# Designing an antibody Fv against a PKNOX2-like protein

The target was a putative homeobox protein, PKNOX2-like, from Penaeus, and the sequence used may represent just one domain of it.

Target sequence: MNASLSASDSRRRTHQHPREAIEVLTAWLTEHRDHPYPDDDQKASLVRRTGLSTQQVGHWFTNARRRLLPKLRADLTKE

The site lay on two helical stretches and an adjoining loop, offering a mixture of charged and hydrophobic side chains. The binder was an antibody Fv with a heavy chain (HC) and a light chain (LC).

Starting design: VH: QVQLQQSGTELKKPGASVKISCKATGYNFLVYRTEWIKQRPGHGLEWIGEIRELVGEINYNENFKGKATFTANTSSNTVYMQLSSLTSEDSAVYYCARRSFIEPETYWGQGTLVTVSA VL: DIVMTQSQKFMSTSVGDRVSVTCKASQNVGNYLAWYQEKPGQSPKTLIYSTTTRASGVPDRFTGSASGTDFTLTITNVQSEDLAEYFCQQYDSIPFTFGGGTKLEIK

Structure prediction before any mutation:
Amino acid sequence: MNASLSASDSRRRTHQHPREAIEVLTAWLTEHRDHPYPDDDQKASLVRRTGLSTQQVGHWFTNARRRLLPKLRADLTKE
Amino acid sequence: QVQLQQSGTELKKPGASVKISCKATGYNFLVYRTEWIKQRPGHGLEWIGEIRELVGEINYNENFKGKATFTANTSSNTVYMQLSSLTSEDSAVYYCARRSFIEPETYWGQGTLVTVSA
Amino acid sequence: DIVMTQSQKFMSTSVGDRVSVTCKASQNVGNYLAWYQEKPGQSPKTLIYSTTTRASGVPDRFTGSASGTDFTLTITNVQSEDLAEYFCQQYDSIPFTFGGGTKLEIK
């Protein structure tokens, strides 16, 4: 079975580059550092933008709130 | 205005170490990746590695493991690269650069010349 | 490691001409390809990122394109200030390797 693909699709990926995905999540965390808990709609949007599963996004935030958020908050108080 | 300001020219003897600084202004290096690049005449540009301080991520090119070490000072918005056990092969211009995958326009420091000579 | 090949090490052209600098990746790098310009005595400057996107302040006479793993930087209406070395870089997989460079001389 041959599926035809156009030449313009040669660089197409099923999922976003892993580093782009992580940067999308990090930017969201930075922007929402005062309330770093995505609601269901926000999580669904992040799942779509990153190509990660709902579980992967949830796990990332659980870890990030513990590991990253203190650094982000401390940086802001320094200017 | 995004700027990366590097420390000045270094003249070193074989076996010494050198530490090059890269101070970021106009952005917070904590959330961006900082890359290091080596440029020697006749050898083009070599990617040394990257650091992203926010997540504690450091990746070295295998060719530079044991040679280069990255550190950072978050209060001064500065990344450092130390080169150990210098030889003439380490004589080069070294650049730092900002890398982002969601803002992919890369900004380069002005370069730091390191000369290793007996 | 992904090898980036710029087969033309040296190119000579004239003001007003059109020139194409080529770069071939040893494997698929998606659109994670950048072009840099290094003028004599200056640090590298980003011209193109994401294969086709011009960096801030870059004139529209610089364009990037691709066909599979073959990447091209095209300079139209070449100006004397375009005297530089041009490098490609893939940033899909670490180490983020560079092409060997193409030195453009303006007659």
């Amino acid at each position: 079975m041959n599926a035809s693909l156009s030449a313009s699709d040669s660089r197409r990926r099923t999922h976003q580059h892993p580093r782009e995905a992580i940067e999308v999540l990090t930017a969201w965390l930075t922007e929402h550092r005062d309330h770093p808990y995505p609601d269901d709609d926000q999580k669904a949007s992040l799942v779509r933008r990153t190509g990660l599963s709902t579980q992967q996004v949830g796990h990332w935030f659980t870890n990030a709130r513990r590991r990253l958020l203190p650094k982000l908050r401390a940086d802001l108080t320094k200017e | 205005q995004v700027q990366l300001q590097q420390s000045g020219t270094e003249l070193k003897k074989p076996g010494a170490s050198v530490k090059i600084s890269c101070k970021a202004t106009g952005y917070n290096f904590l959330v961006y990746r900082t890359e290091w690049i080596k440029q020697r005449p006749g050898h083009g540009l070599e990617w040394i590695g990257e650091i992203r301080e926010l997540v504690g991520e450091i990746n070295y090119n295998e060719n530079f493991k044991g040679k280069a070490t990255f550190t950072a000072n978050t209060s001064s918005n500065t990344v450092y690269m130390q080169l150990s056990s210098l030889t003439s092969e380490d004589s080069a211009v070294y650049y730092c650069a900002r890398r982002s995958f969601i803002e992919p326009e890369t900004y380069w420091g002005q370069g730091t010349l390191v000369t290793v000579s007996a | 490691d992904i090898v980036m090949t710029q087969s033309q090490k040296f190119m000579s052209t004239s003001v007003g001409d059109r020139v194409s600098v080529t770069c071939k990746a040893s494997q698929n790098v998606g659109n994670y390809l950048a072009w840099y310009q290094e003028k004599p005595g200056q640090s590298p400057k980003t011209l193109i990122y994401s294969t086709t996107t011009r960096a801030s302040g870059v004139p529209d006479r610089f364009t990037g394109s691709a066909s599979g793993t073959d990447f091209t930087l095209t300079i139209t209406n070449v100006q004397s200030e375009d005297l530089a070395e041009y490098f490609c870089q893939q940033y899909d997989s670490i180490p983020f390797t560079f092409g060997g460079g193409t030195k453009l001389e303006i007659k």

Numbering is sequential along each chain shown, and binder residues are marked HC or LC. Every structure was predicted, and every effect on binding was a computed judgment of that modelled interface, not a measurement. A script chose the mutations and applied them to the baseline, meaning the best design so far.

## HC Phe101Met + LC Asp92Glu

HC Phe101Met + LC Asp92Glu ranked lower than the starting design and was dropped. In CDR-H3, methionine lay against target His17, Arg19, Glu20 and Glu23, as phenylalanine had. In CDR-L3, glutamate kept a backbone hydrogen bond to target His17 but lost the salt bridge to target Arg13. A flexible chain may have filled the space less well than a ring, though neither mutation was isolated.

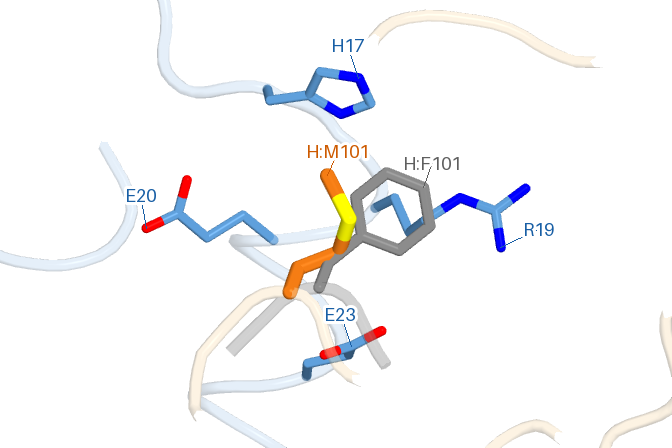
HC Phe101Met beside target His17, Arg19, Glu20 and Glu23, with the old side chain gray, the new one orange and target residues blue. The close-ups each come from a single predicted structure, whose polar contacts are dashed; the text follows the consensus of the predictions, so the two can differ.

## LC Tyr91His

Predicted affinity was lower with LC Tyr91His, so tyrosine stayed. Both side chains at this CDR-L3 position only grazed target His17, and the contacts did not explain the difference.

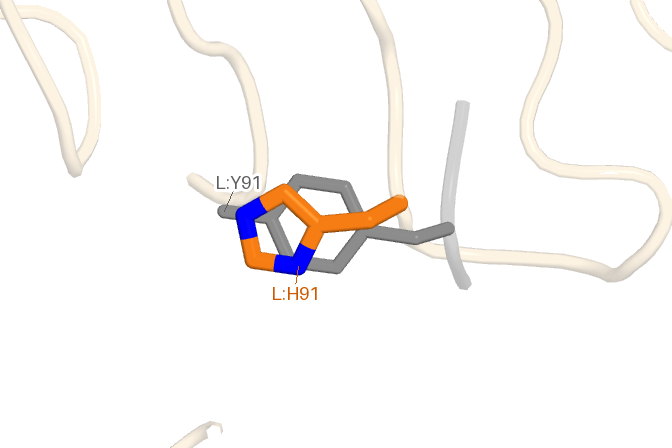
LC Tyr91His, with no target residue near enough to be drawn.

## HC Arg33Lys

HC Arg33Lys was expected to hurt and was not kept. The CDR-H1 arginine had formed a salt bridge with target Glu23 while lying against the similarly charged target Arg19. Lysine made no consistent contact, and the binder shifted, bringing HC Val31 against target Ala27 and Thr30 but breaking the salt bridge between HC Glu50 and target Arg19. Positive charge alone apparently could not replace arginine's forked, hydrogen-bonding tip.

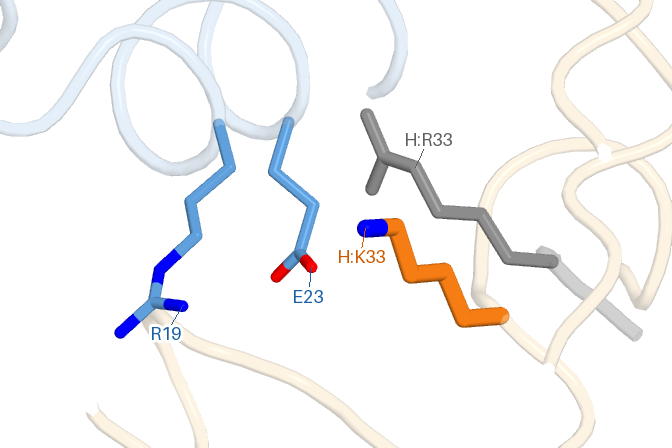
HC Arg33Lys with target Arg19 and Glu23.

## HC Leu54Ile + LC Phe96Leu

HC Leu54Ile + LC Phe96Leu ranked far lower, leaving the baseline unchanged. The CDR-H2 leucine had nestled against target Leu68, Lys71 and Leu72, and the CDR-L3 phenylalanine against target Arg19. The variant could not be placed reliably, so its contacts were unknown. Isoleucine's branching near the backbone or the loss of the ring could have spoiled the fit.

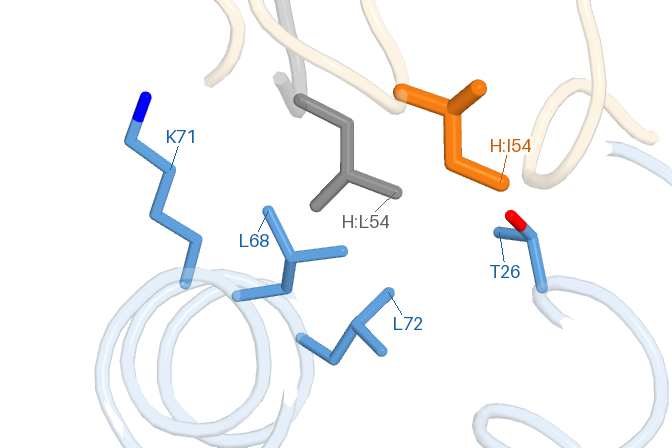
HC Leu54Ile laid onto the earlier pose, with target Thr26, Leu68, Lys71 and Leu72.

## HC Leu30Asp

With HC Leu30Asp, predicted affinity was far lower, and the mutation was discarded. This CDR-H1 leucine had rested against target Lys71 and Asp75. No trustworthy arrangement emerged for the variant, but aspartate plausibly both removed hydrophobic surface and brought a negative charge close to target Asp75.

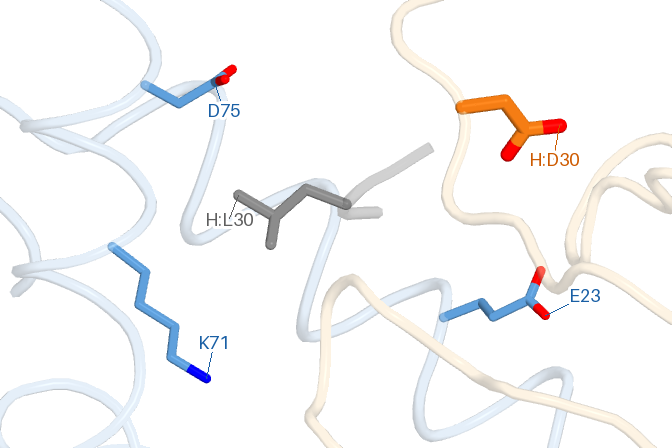
HC Leu30Asp overlaid on the earlier pose, with target Glu23, Lys71 and Asp75.

## HC Asn28Ile + HC Phe101Tyr + LC Asp92Asn

HC Asn28Ile + HC Phe101Tyr + LC Asp92Asn was expected to hurt greatly and was set aside. Isoleucine removed the CDR-H1 amide that had hydrogen-bonded to target Asp75, tyrosine added a hydroxyl to a closely surrounded ring, and asparagine removed the charge facing target Arg13. With the complex too uncertain to read, no one mutation could be blamed.

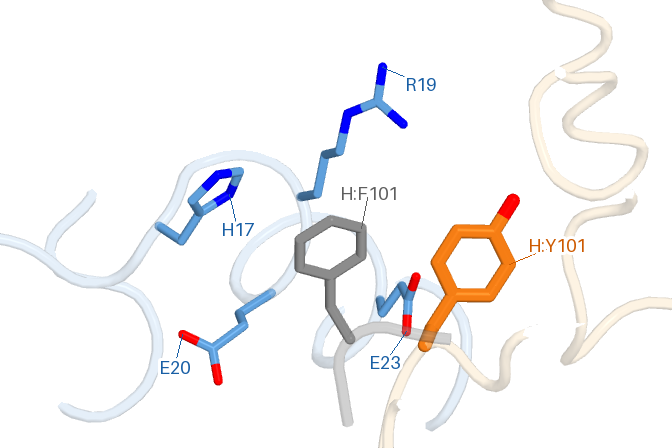
HC Phe101Tyr laid onto the earlier pose, among target His17, Arg19, Glu20 and Glu23.

## HC Glu53Asp + HC Phe101Leu + LC Gly30Asp

HC Glu53Asp + HC Phe101Leu + LC Gly30Asp ranked far below the baseline, which stood. HC Glu53 in CDR-H2 had made a backbone hydrogen bond to target Lys71, while LC Gly30 in CDR-L1 had only skimmed target Arg11. The variant's placement was uncertain, and the effects of a shorter acid, a missing ring and an added charge could not be separated.

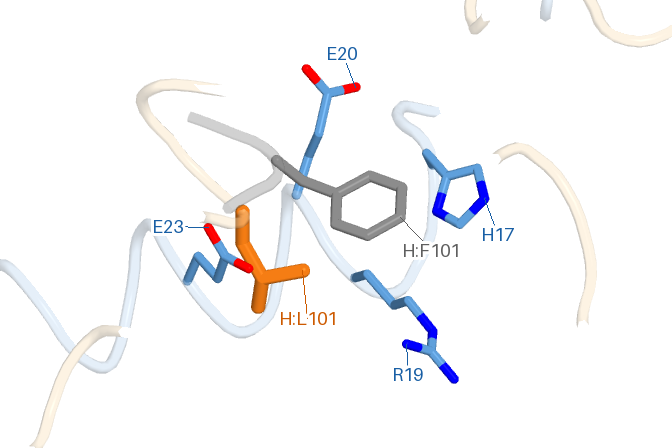
HC Phe101Leu overlaid on the earlier pose, with target His17, Arg19, Glu20 and Glu23.

## HC Phe101Trp + LC Tyr32His

Predicted affinity was much lower for HC Phe101Trp + LC Tyr32His, and neither mutation was kept. The CDR-L1 tyrosine had leaned on target His17 and hydrogen-bonded to target Glu20. Histidine may have been too short, or tryptophan too bulky, but there was no dependable structure to settle it.

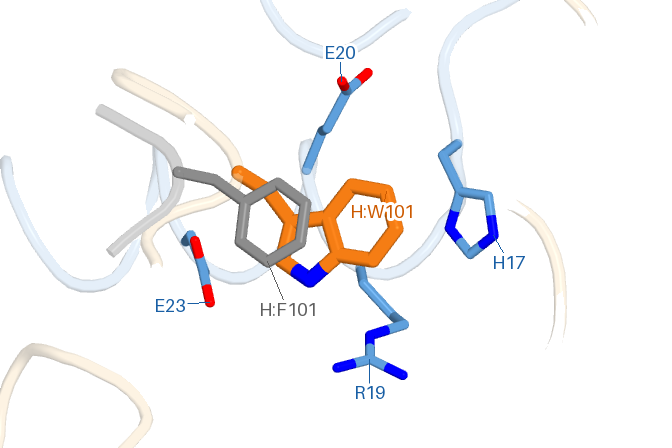
HC Phe101Trp with target His17, Arg19, Glu20 and Glu23.

## LC Asp92Asn

On its own, LC Asp92Asn ranked higher and became the baseline. Asparagine preserved the backbone hydrogen bond to target His17 while giving up the salt bridge to target Arg13, so the contacts offered no obvious reason for the gain. Perhaps a neutral amide cost less to withdraw from water than a carboxylate. The result also suggested that the earlier triple containing this mutation had suffered from its other changes.

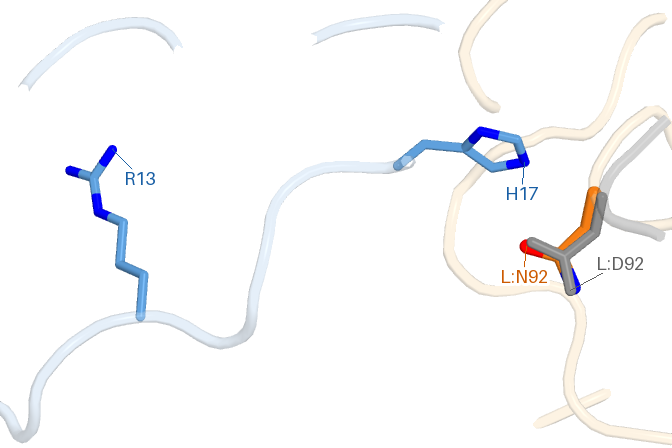
LC Asp92Asn with target Arg13 and His17.

## HC Leu30Tyr + HC Leu54Ile + HC Ser100Asp

HC Leu30Tyr + HC Leu54Ile + HC Ser100Asp ranked far lower than the new baseline and was dropped. Both leucines had touched target Lys71, and the CDR-H3 serine had hydrogen-bonded to target Glu23. Aspartate might have repelled that glutamate, and reshaping the leucines might have disturbed packing, but the variant gave no reliable geometry.

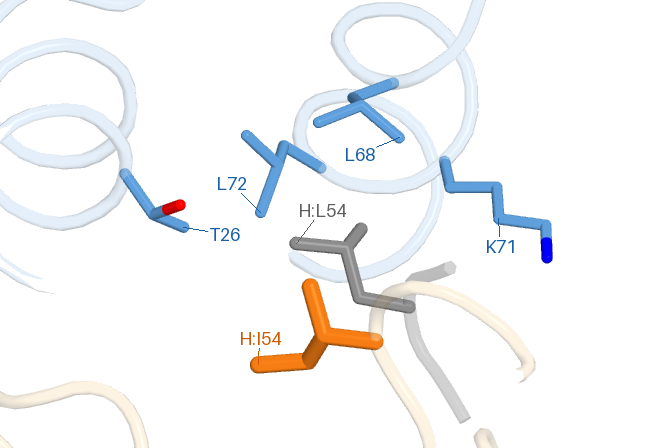
HC Leu54Ile laid onto the earlier pose, beside target Thr26, Leu68, Lys71 and Leu72.

## HC Leu30Lys + HC Ile102His + LC Ile94Tyr

HC Leu30Lys + HC Ile102His + LC Ile94Tyr was expected to hurt severely and went no further. HC Ile102 in CDR-H3 had lain against target Glu20 and Glu23, with a backbone hydrogen bond to the latter, while LC Ile94 in CDR-L3 had just brushed target Arg19. Each mutation replaced an aliphatic side chain with a more polar one, but how the variant would sit remained unresolved.

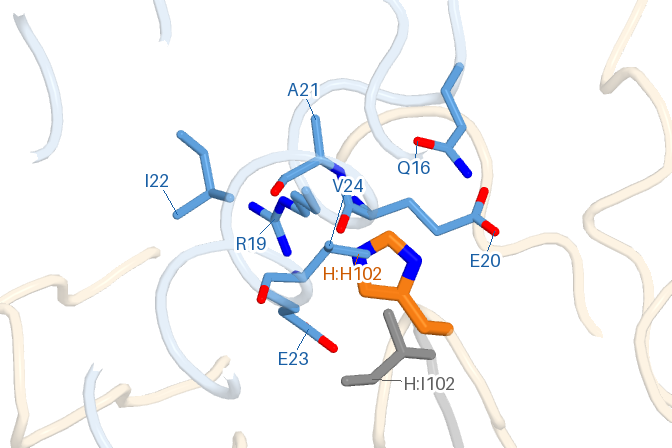
HC Ile102His overlaid on the earlier pose, with nearby target residues including Arg19, Glu20, Glu23 and Val24.

## HC Asn28Lys + HC Val55Tyr + HC Gly56Asp

With HC Asn28Lys + HC Val55Tyr + HC Gly56Asp, predicted affinity was higher, and all three were carried forward. In CDR-H2, valine had touched only target Leu68, whereas tyrosine also reached target Ile22 and hydrogen-bonded to target Thr26. Next door, aspartate formed a salt bridge with target Lys71 where glycine had made no lasting contact. HC Asn28Lys exchanged a hydrogen bond to target Asp75 for contact with target Leu76.

Elsewhere, HC Leu30 met target Leu72 and framework HC Thr74 met target Asp75, while hydrogen bonds from HC Arg52 to target Thr26 and from the HC Leu54 backbone to target Lys71 disappeared. Fuller packing and complementary charge probably outweighed those losses, although the credit belonged to the combination.

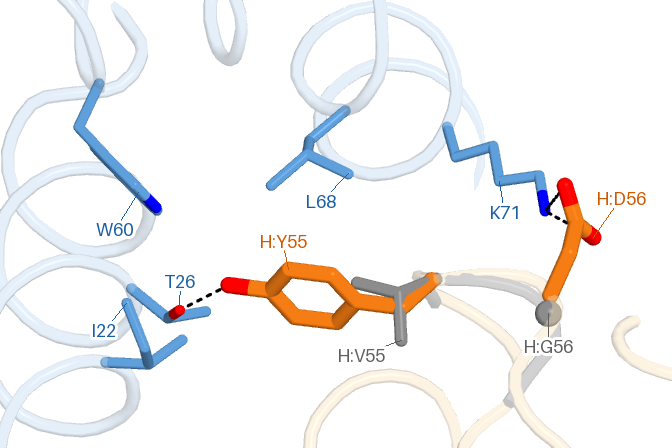
HC Val55Tyr + HC Gly56Asp with target Ile22, Thr26, Trp60, Leu68 and Lys71.

## HC Phe101Leu

Tested alone, HC Phe101Leu ranked lower, so phenylalanine remained. Leucine still met target Arg19, Glu20 and Glu23 but no longer reached target His17, and neighbouring HC Ile102 lost its backbone hydrogen bond to target Glu23. The ring seemed to bridge the target's loop and helix, and perhaps helped position CDR-H3.

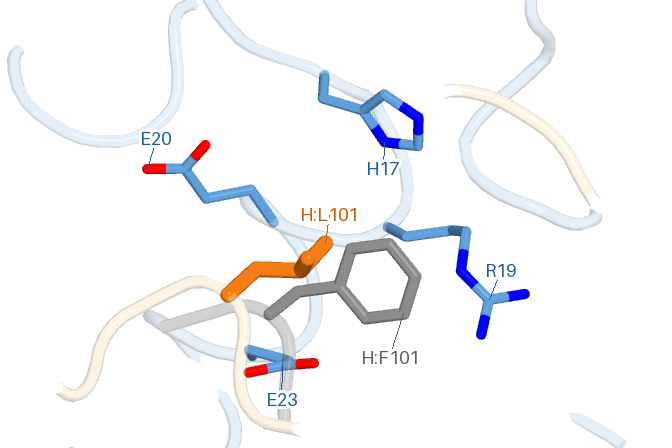
HC Phe101Leu with target His17, Arg19, Glu20 and Glu23.

## HC Val31Ile

HC Val31Ile left predicted affinity about the same and was not adopted. The CDR-H1 valine had made only glancing contact with target Thr30 and Leu72. Isoleucine reached target Leu76, and HC Lys28 picked up target Glu79, but these additions at the rim of the site apparently counted for little.

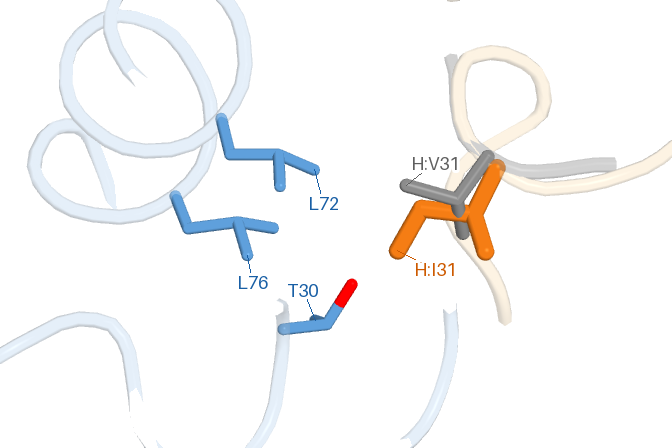
HC Val31Ile with target Thr30, Leu72 and Leu76.

## HC Leu30Asn + HC Ser100Lys + HC Phe101Leu

HC Leu30Asn + HC Ser100Lys + HC Phe101Leu ranked far lower, and the baseline held. Asparagine replaced a leucine that had rested on target Leu72 and Asp75, while lysine, despite its complementary charge, may have been too long for the serine's place beside target Glu23. The loss of the ring had already been unfavorable alone, but without a credible arrangement of the complex, each mutation's share was unknown.

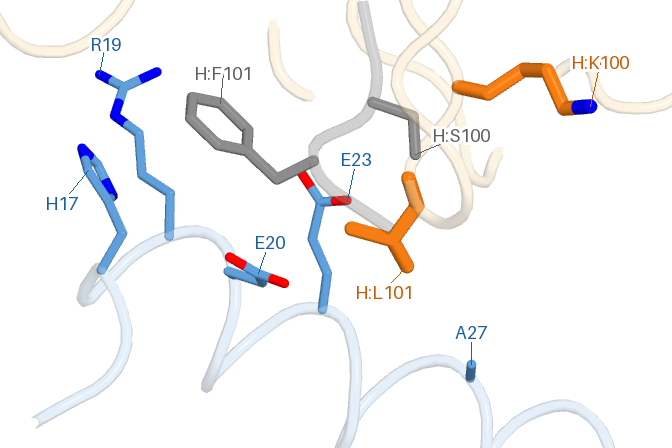
HC Ser100Lys + HC Phe101Leu laid onto the earlier pose, with target His17, Arg19, Glu20, Glu23 and Ala27.

## HC Arg33Gln + LC Ile94Leu

HC Arg33Gln + LC Ile94Leu was expected to help and became the baseline. Arginine had paired with target Glu23 at the price of placing positive charge beside target Arg19, whereas glutamine hydrogen-bonded to both. An amide can donate to a carboxylate and accept from an arginine, which plausibly suited this mixed patch.

LC Leu94, like isoleucine, scarcely reached target Arg19, though its contribution could not be excluded. HC Ile102 gained contact with target Glu20, and HC Arg52 came against target Arg19, so like charges were still close together.

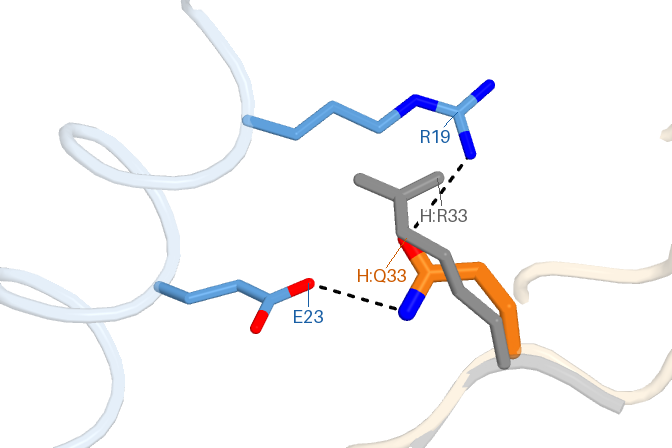
HC Arg33Gln with target Arg19 and Glu23.

## HC Leu54Phe + HC Tyr55Leu + LC Tyr32His

For HC Leu54Phe + HC Tyr55Leu + LC Tyr32His, predicted affinity was far lower, and none was retained. Phenylalanine kept leucine's partners and added target Thr26, but HC Leu55 lost the hydrogen bond to that threonine and hardly reached target Ile22 and Leu68. LC His32 still bonded to the backbone of target His15 and His17 but let go of target Glu20. HC Leu30 also parted from target Lys71 and Asp75. Together, these losses probably outweighed the new packing.

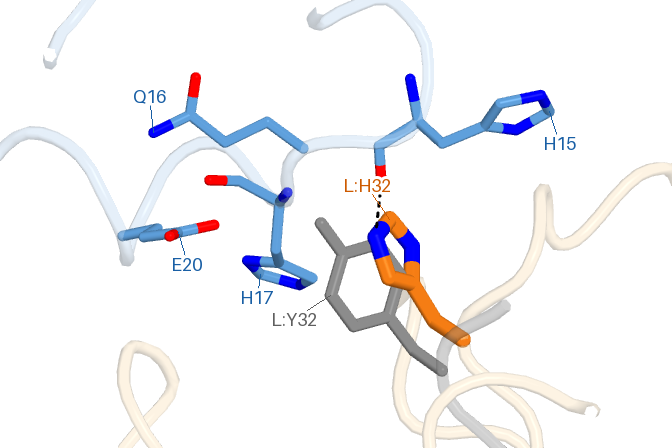
LC Tyr32His with target His15, Gln16, His17 and Glu20.

## HC Lys28Ile + HC Gln33Arg + HC Phe101Leu

HC Lys28Ile + HC Gln33Arg + HC Phe101Leu ranked much lower and was rejected. Isoleucine lay against target Leu76, where lysine had by now only grazed target Asp75. Arginine restored both the salt bridge to target Glu23 and the like charge beside target Arg19, and leucine again fell short of target His17. Those last two changes were plausible causes given earlier variants, though their effects were not separated here.

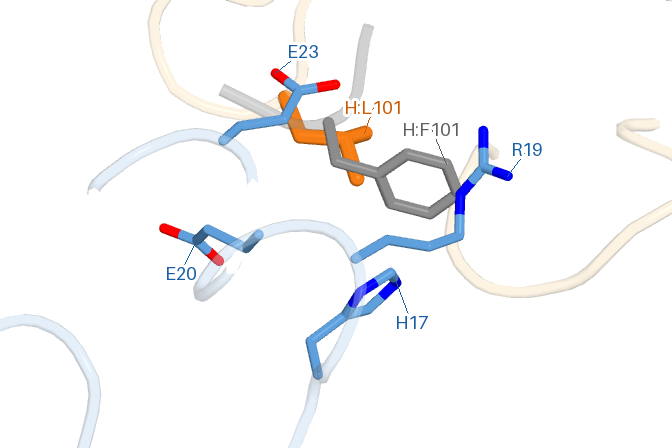
HC Phe101Leu with target His17, Arg19, Glu20 and Glu23.

## The final design and what the target wanted

The best design carried HC Asn28Lys + HC Arg33Gln + HC Val55Tyr + HC Gly56Asp + LC Asp92Asn + LC Ile94Leu. It ranked far higher than the start, and its interface was predicted with confidence.

Final design: VH: QVQLQQSGTELKKPGASVKISCKATGYKFLVYQTEWIKQRPGHGLEWIGEIRELYDEINYNENFKGKATFTANTSSNTVYMQLSSLTSEDSAVYYCARRSFIEPETYWGQGTLVTVSA VL: DIVMTQSQKFMSTSVGDRVSVTCKASQNVGNYLAWYQEKPGQSPKTLIYSTTTRASGVPDRFTGSASGTDFTLTITNVQSEDLAEYFCQQYNSLPFTFGGGTKLEIK

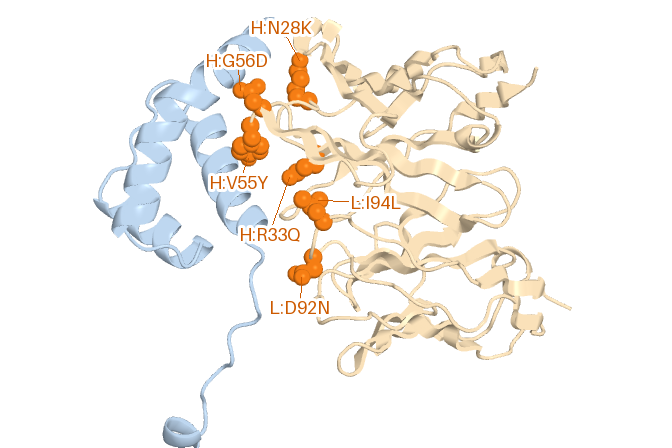
The whole final complex, with the target pale blue, the binder pale orange and side chains that differ from the start as orange spheres.

Around target His17, Arg19, Glu20 and Glu23, the predictions favored the rings of HC Phe101 and LC Tyr32, supported by the small hydroxyl side chain of HC Ser100, aliphatic HC Ile102 and acidic HC Glu50. They preferred a neutral amide at LC Asn92 and, within a pair of mutations, at HC Gln33. Along target Leu68, Lys71 and Leu72, they favored hydrophobic HC Leu30 and HC Leu54, together with HC Tyr55 spanning the helices and HC Asp56 answering the lysine's charge.

The predictions argued against replacing HC Phe101, putting an acid at HC position 30 or using lysine at HC position 33. Changes to HC Leu54, HC Ser100 and LC Tyr32 also fared poorly, though only ever tested in combination. Overall, close fit and well-placed hydrogen bonds appeared to matter more than keeping every salt bridge.